# Antibody Fv design against a bacterial lactoylglutathione lyase

This site on bacterial lactoylglutathione lyase asks a binder to satisfy mixed chemistry. Aromatic and aliphatic side chains on its strands need nonpolar cover, while neighbouring loops present acids, bases and backbone groups that need polar partners. Every structure and binding effect described here is a computed prediction, not a measurement.

Target sequence: MKFGYTIIYVPDVQKAISFYESAFGLKLRFLHDSNQYGELETGATALAFASEDMHTINGIEATLNRPSNKAAGIEIALVTEDVVTAHAHAVASGATEITKPDQKPWGQTVSYVRDLNGVLVEICSPIE

Starting Fv: VH: DVQLQESGPSLVKPSQTLSLTCSVTGDSITSDHWSWIRKFPGNRLEYMGYVVRFNLKAYNPSLKSRISITRDTSKNQYYLDLNSVTTEDTATYYCANFDLDYWGQGTLVTVSA VL: DIVLTQSPATLSVTPGNSVSLSCRASQSVSSNLHWYQQKSHESPRLLIKYADELESGIPSRFSGSGSGTDFTLSINSVETEDFGMYFCQQSLTDNQTFGGGTKLEIK

The two are predicted to dock like this:
Amino acid sequence: MKFGYTIIYVPDVQKAISFYESAFGLKLRFLHDSNQYGELETGATALAFASEDMHTINGIEATLNRPSNKAAGIEIALVTEDVVTAHAHAVASGATEITKPDQKPWGQTVSYVRDLNGVLVEICSPIE
Amino acid sequence: DVQLQESGPSLVKPSQTLSLTCSVTGDSITSDHWSWIRKFPGNRLEYMGYVVRFNLKAYNPSLKSRISITRDTSKNQYYLDLNSVTTEDTATYYCANFDLDYWGQGTLVTVSA
Amino acid sequence: DIVLTQSPATLSVTPGNSVSLSCRASQSVSSNLHWYQQKSHESPRLLIKYADELESGIPSRFSGSGSGTDFTLSINSVETEDFGMYFCQQSLTDNQTFGGGTKLEIK
């Protein structure tokens, strides 16, 4: 068994992908013309987005991600060598700041933002 | 180790449907997305289309009325159907994953009376 | 359709020399451009993905550059196994397209 991909259900797939491209510098893998599904190029495990309509089609019920709600008990961790610059850029691009970059006792620099739909995103340095 | 293998007829008559199977081994077809590509005489490559999760499909507009790409997860296979073929459809047909880093060996299909 | 124009159509080179192959897109494809090698009687082989990312197992003498509409594949110190066809491909749109190819041959 492999951890193949994570799917975030969003109101607008193109808008979510564009936000992750601009705020976090991730590259588009593809976005289907139906605007129902798309993926970012994130290596062996894809970060994917699907329209919330796909819950209904697949008979699945879940709490939707909204900026006005508490973040779901899941985070997306994005690793970069320059957390301070990446964090500032993400906030300038429309991410909501939760914590500023802070060096942790284990040596990692860590910060948190929320994406356009309120998904919790950690921006952190590599663990060396 | 993902491996892809095309199978199907090497000769098809004009106006018939060209049907090819891609058999995938080494991983489940649900773990990736899948494409068909063809190479014409004269070394021109044409992307034919793909199928991704949620059974979403996209086809080359020049083929859109004639092409169908489907998959069968129970057999770990996906398929190409190309309707109403002409001699201009003579080509080597390749199956590949979406990123085009795993390719089948290719199968030459000749469309001839 | 996004048209990819490769130049030159044929490139003759003495082994040990370096070469550059051009791919130009009719409109921006961002960095969603990829390079393939195809030798006679073989399937295409991915060399470079996303303009400049070397595929695992490809020799470091291959490199890619560019973004938007103008892309280059470079081969430093061409070896005899490098001769064959080279194609660029864009994946930005669902109607993906390939360039017409450059034939790399021995001088």

Numbering runs sequentially along each chain. Binder residues carry VH or VL, and all others belong to the target. Initially, the VH loops cover Phe30, His32 and Tyr37, while VL reaches Lys27, Leu28 and Asp33. Each mutant is built on and compared with the running best, beginning with the starting Fv.

Mutant 1. VL S30R with VL D94E makes the Fv bind better in the prediction. VL Ser30 has no steady contact, whereas arginine reaches the target's helical Glu21 and forms a salt bridge. VL Glu94 behaves like the aspartate, hydrogen bonding to the backbone of Asp33 while sitting near its negative charge. The new bridge is the likelier cause, though neither change is tested alone. Both are carried forward.

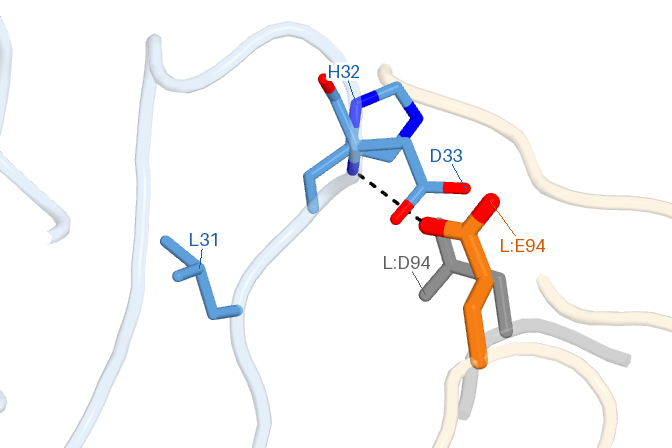
VL D94E beside target Leu31, His32 and Asp33, with the old side chain gray, the new one orange and target residues blue. The close-ups each come from a single predicted structure, whose polar contacts are dashed; the description keeps to bonds found in a majority of the models.

Mutant 2. In the presence of VL E94R, predicted binding is diminished. Arginine in this CDR-L3 position replaces the like-charge pairing with a salt bridge to Asp33, but gives up the hydrogen bond to its backbone. That bond may be worth more than an exposed charge pair. VL Glu94 stays.

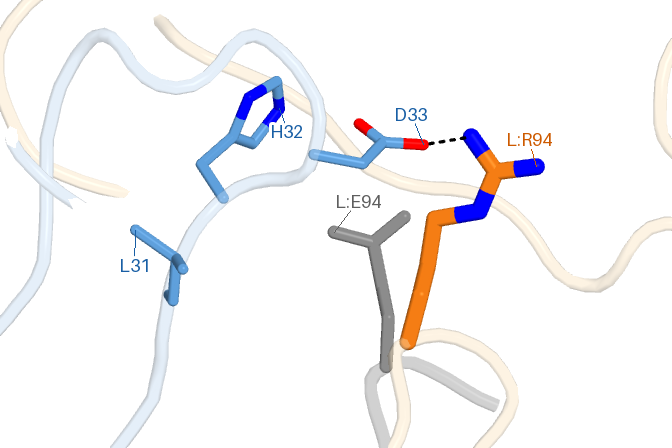
VL E94R beside target Leu31, His32 and Asp33.

Mutant 3. When you put VL E94N into the binder, predicted affinity rises. Asparagine hydrogen bonds to Asp33 and to the backbone of Leu31. A neutral amide can both donate and accept, so it plausibly satisfies this loop without the repulsion an acid brings. This becomes the running best.

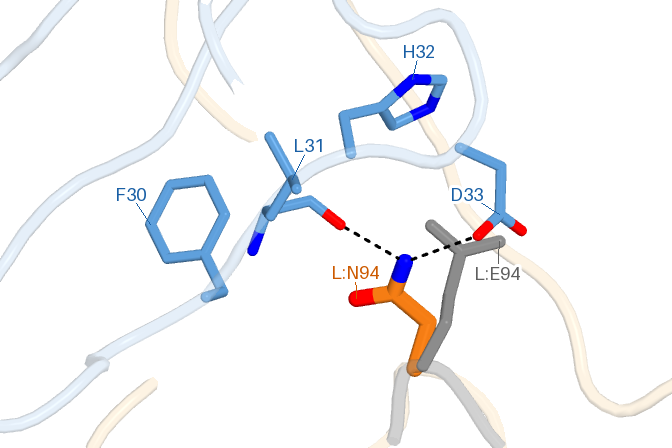
VL E94N beside target Phe30, Leu31, His32 and Asp33.

Mutant 4. With VH T30S and VH R53K, modelled recognition of the target is about the same. VH Ser30 grazes Tyr5, where threonine has no steady contact. Lysine in CDR-H2 lies against Tyr5 and Tyr37, as arginine does, and adds Ile7. These additions bring no evident gain, and neither change is kept.

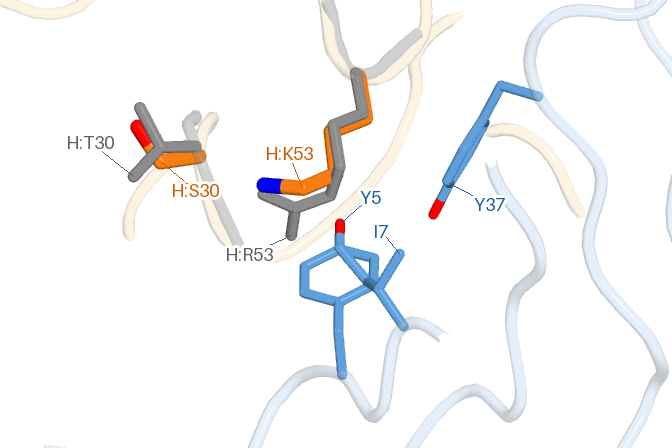
VH R53K and T30S near target Tyr5, Ile7 and Tyr37.

Mutant 5. In the modelled complex, the combination of VH R53K, VH D101E, VL E55M and VL N94D binds less favorably than the running best. VH Lys53 trades Tyr5 for Ile7, while VH 101 and VL 55 make no steady contact before or after. VL Asp94 loses the Leu31 backbone bond and puts negative charge beside Asp33 again, making it the main suspect. The set is dropped.

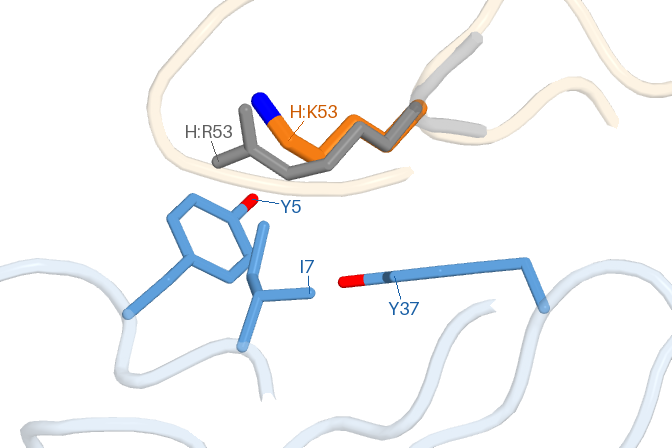
VH R53K near target Tyr5, Ile7 and Tyr37.

Mutant 6. With VH F54L, affinity is expected to decrease sharply. VH Phe54, in CDR-H2, spans Ile7 and Tyr37 on the strands and Met54 on a helix. Leucine reaches only Tyr37, and neighbouring VH Arg53 loses its own contact with that ring. The smaller side chain apparently underfills this hydrophobic patch, so phenylalanine stays.

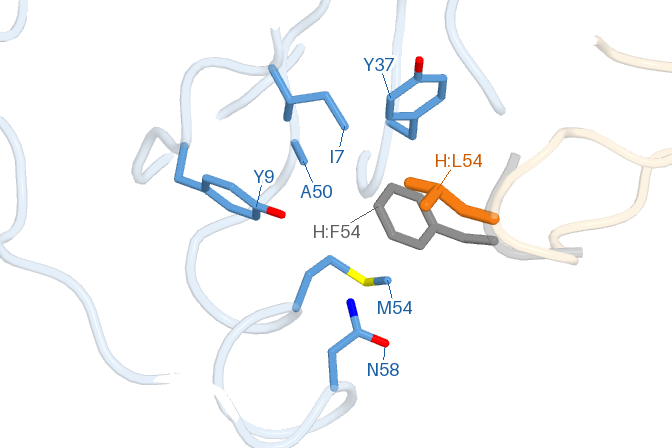
VH F54L among target Ile7, Tyr37, Ala50 and Met54.

Mutant 7. VH L56Y makes the Fv a poorer binder in the prediction. Tyrosine keeps leucine's contacts with the target's His32 and Tyr37 and adds Gln36. The contacts do not explain the loss, and the change is discarded.

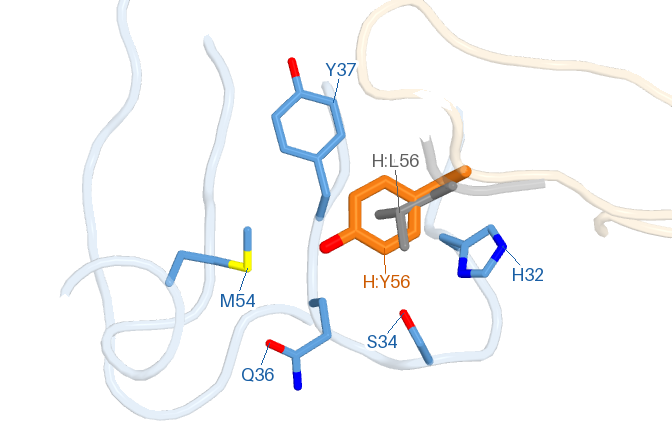
VH L56Y near target His32, Gln36 and Tyr37.

Mutant 8. In the presence of VH V52T, VH R53K, VL R30G and VL N32H, computed binding is greatly diminished. Glycine removes the salt bridge to Glu21. The other three keep their predecessors' contacts, although threonine puts a hydroxyl where VH Val52 offers Phe30 only hydrocarbon. Either the lost bridge or that polarity could be costly, despite a new hydrogen bond from VL Tyr50 to Glu41. None is kept.

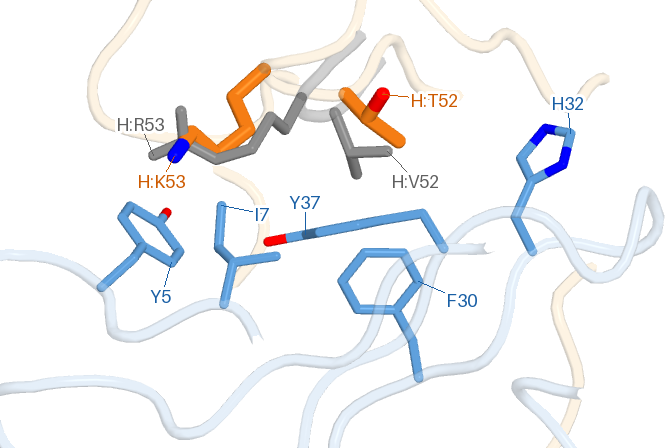
VH R53K and V52T near target Tyr5, Phe30 and Tyr37.

Mutant 9. When you put VH R53K in alone, predicted affinity holds. Lysine again keeps Tyr5 and Tyr37 and adds Ile7. Both residues offer a long aliphatic stem with a charged tip, which may make them interchangeable against these rings. The running best is unchanged.

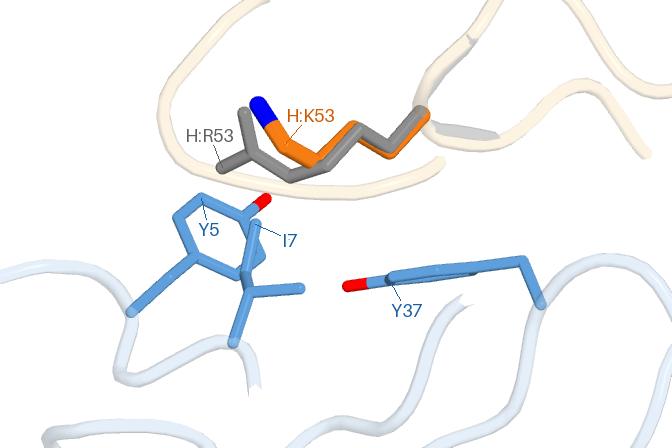
VH R53K beside target Tyr5, Ile7 and Tyr37.

Mutant 10. In the VH N55D variant, modelled recognition is intact. Although this position lies in CDR-H2, neither asparagine nor aspartate touches the target steadily, so the added charge has no evident partner or opponent. The change is not carried forward.

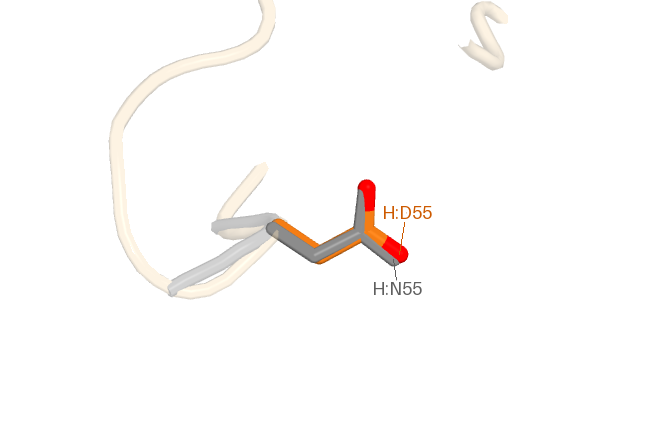
VH N55D, with no target residue close enough to be drawn.

Mutant 11. In the modelled complex, the variant with VH T30S, VH Y50F, VH R53K and VL N32H binds more favorably than the running best. VH Ser30 and VH Lys53 repeat their contacts from mutant 4. VH Phe50 still rests against the target's His32, now without a hydroxyl, and VL His32 preserves the hydrogen bond to the Leu28 backbone.

Nearby, VH Phe54 gains Ala50, VH Leu56 gains Gln36 and VL Tyr50 bonds to Glu41, while VL Asn94 loses a bond to the Asp33 side chain. Since the mutant 4 pair is neutral, VH Y50F or VL N32H may be responsible, but neither is isolated. All four enter the running best.

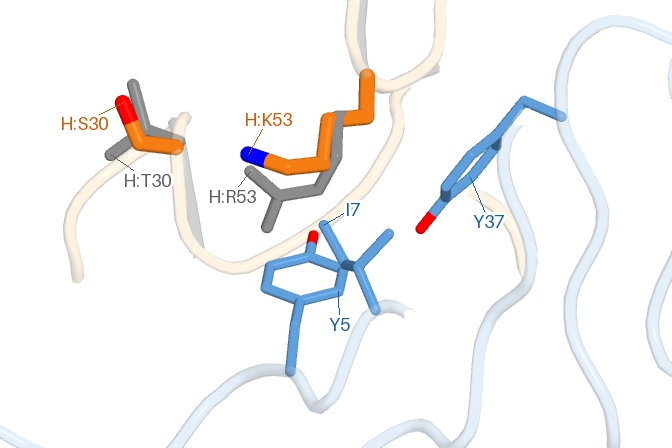
VH R53K and T30S beside target Tyr5, Ile7 and Tyr37.

Mutant 12. Given VH D99E, VL R30G, VL N94E and VL Q96I, affinity is expected to fall steeply. VH Glu99 keeps the salt bridge to Arg29, and VL 96 stays out of contact. However, the Glu21 bridge disappears, VL Glu94 brings charge beside Asp33 without bonding to Leu31, and VL His32 loses its Leu28 backbone bond. These polar losses probably add up, and the set is dropped.

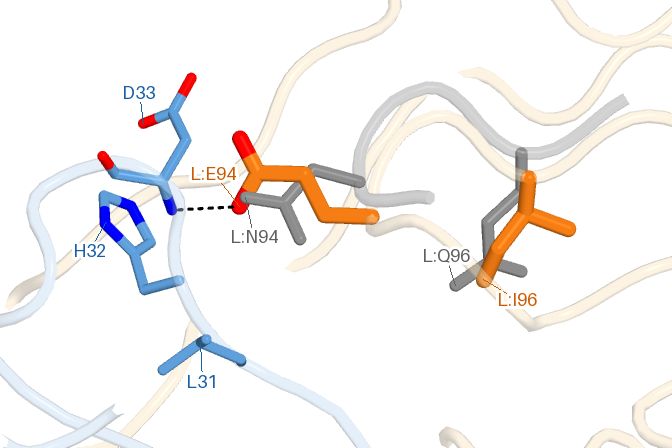
VL N94E and Q96I near target Leu31, His32 and Asp33.

Mutant 13. Together, VH H33Y, VH V52P, VH F54Y and VL R30K make predicted binding far worse. VH Tyr33 keeps histidine's contacts and adds a hydrogen bond to Tyr5. VH Pro52 still meets Phe30, and VL Lys30 still pairs with Glu21. VH Tyr54 bonds to Tyr9 but loses Ala50, while VL Asn94 loses its Asp33 backbone bond. Proline may strain CDR-H2, or the hydroxyls may be hard to bury, but the contacts identify no single cause. None is kept.

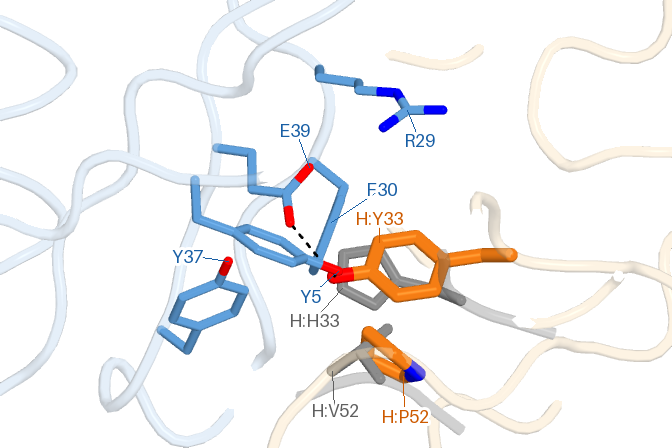
VH H33Y and V52P near target Tyr5, Phe30 and Glu39.

Mutant 14. In the presence of VL H32Q and VL N94D, modelled binding is much diminished. Glutamine preserves the bond to the Leu28 backbone. Aspartate again forfeits the Leu31 bond and brings like charge to Asp33, while VH Lys53 loses Tyr5 and VH Leu56 loses Gln36. The acid fits the earlier pattern, though glutamine may share the blame. Both are discarded.

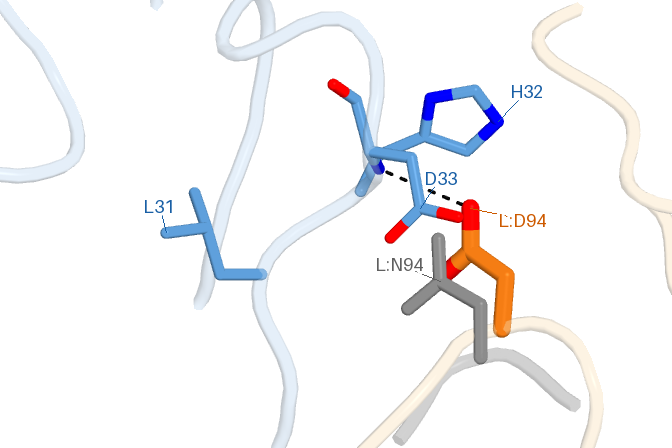
VL N94D beside target Leu31, His32 and Asp33.

Mutant 15. When you put in VH D32F, VH F54M, VH D99W and VL H32L, predicted affinity drops a long way. Both salt bridges to Arg29 vanish, with VH Phe32 only brushing Tyr5 and VH Trp99 lying against the arginine. VL Leu32 touches Leu28 but cannot hydrogen bond to it through its side chain. VH Met54 adds Ile7 and Tyr9, yet extra packing seemingly cannot compensate for the lost polar partners. The running best stands.

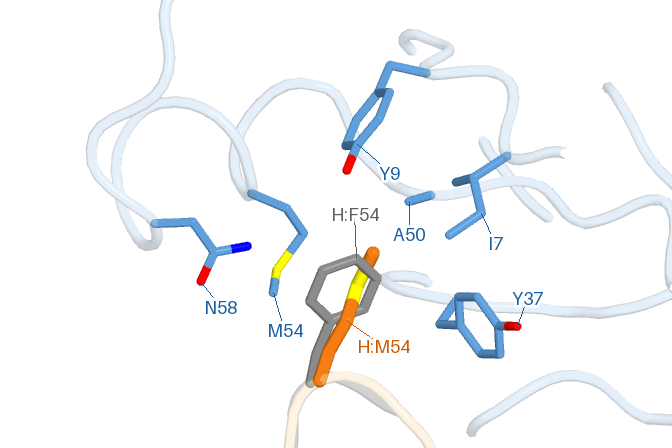
VH F54M among target Ile7, Tyr9, Tyr37, Ala50 and Met54.

Mutant 16. With VH D101E and VL N94D, computed recognition is poorer. VH 101 remains out of contact, and VL Asp94 once more loses the Leu31 bond and sits near the Asp33 charge. This points to the aspartate, without isolating it. The loss is smaller than in mutant 14, hinting that VL H32Q has its own cost there. Neither change is kept.

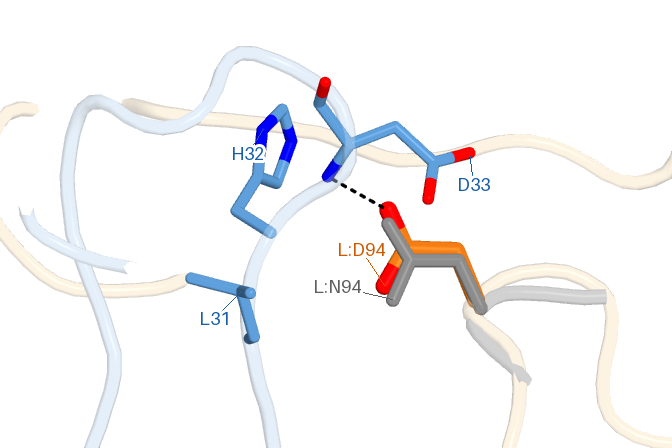
VL N94D near target Leu31, His32 and Asp33.

Mutant 17. In the modelled complex, the variant with VH K53M and VL N94I binds less favorably than the running best. Methionine keeps Tyr5 but loses Ile7 and Tyr37. Isoleucine touches Phe30 and Asp33 but forms neither of asparagine's backbone bonds. Either loss could account for the result, and both changes are dropped.

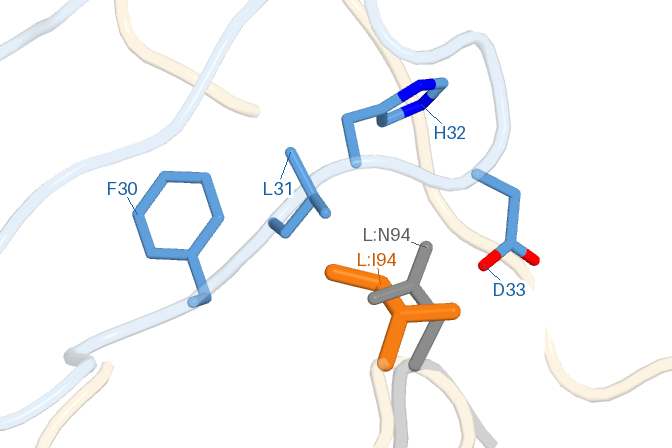
VL N94I beside target Phe30, Leu31, His32 and Asp33.

The best design overall is mutant 11, predicted to bind far better than the start, with a confidently modelled interface. It carries VH T30S, Y50F and R53K, and VL S30R, N32H and D94N.

Final Fv: VH: DVQLQESGPSLVKPSQTLSLTCSVTGDSISSDHWSWIRKFPGNRLEYMGFVVKFNLKAYNPSLKSRISITRDTSKNQYYLDLNSVTTEDTATYYCANFDLDYWGQGTLVTVSA VL: DIVLTQSPATLSVTPGNSVSLSCRASQSVRSHLHWYQQKSHESPRLLIKYADELESGIPSRFSGSGSGTDFTLSINSVETEDFGMYFCQQSLTNNQTFGGGTKLEIK

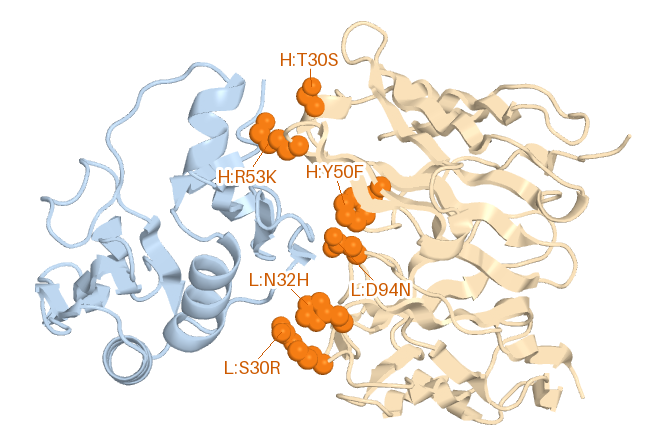
The final complex, with the target pale blue, the binder pale orange and side chains that differ from the start as orange spheres.

For this target, the predictions favor a well-fitted nonpolar core. VH Phe54 covers Tyr37, Ala50 and Met54, with arginine or lysine at VH 53 alongside. VH Phe50 and VH Leu56 meet the target's His32, while VH His33, VH Val52 and VH Phe98 cover Phe30. Leucine at VH 54 and tyrosine at VH 56 are both disfavored.

Around that core, the favored design pairs acids at VH 32 and VH 99 with Arg29, VH Asp27 with Lys2, VL Glu53 with Lys27, and VL Arg30 with Glu21, although no bridge is tested alone. Along the Leu28 to Asp33 stretch, it uses hydrogen-bonding side chains to engage the backbone: histidine at VL 32 and, most clearly, asparagine at VL 94. The predictions argue against a charged side chain at VL 94, and against trading these polar partners for hydrophobic bulk.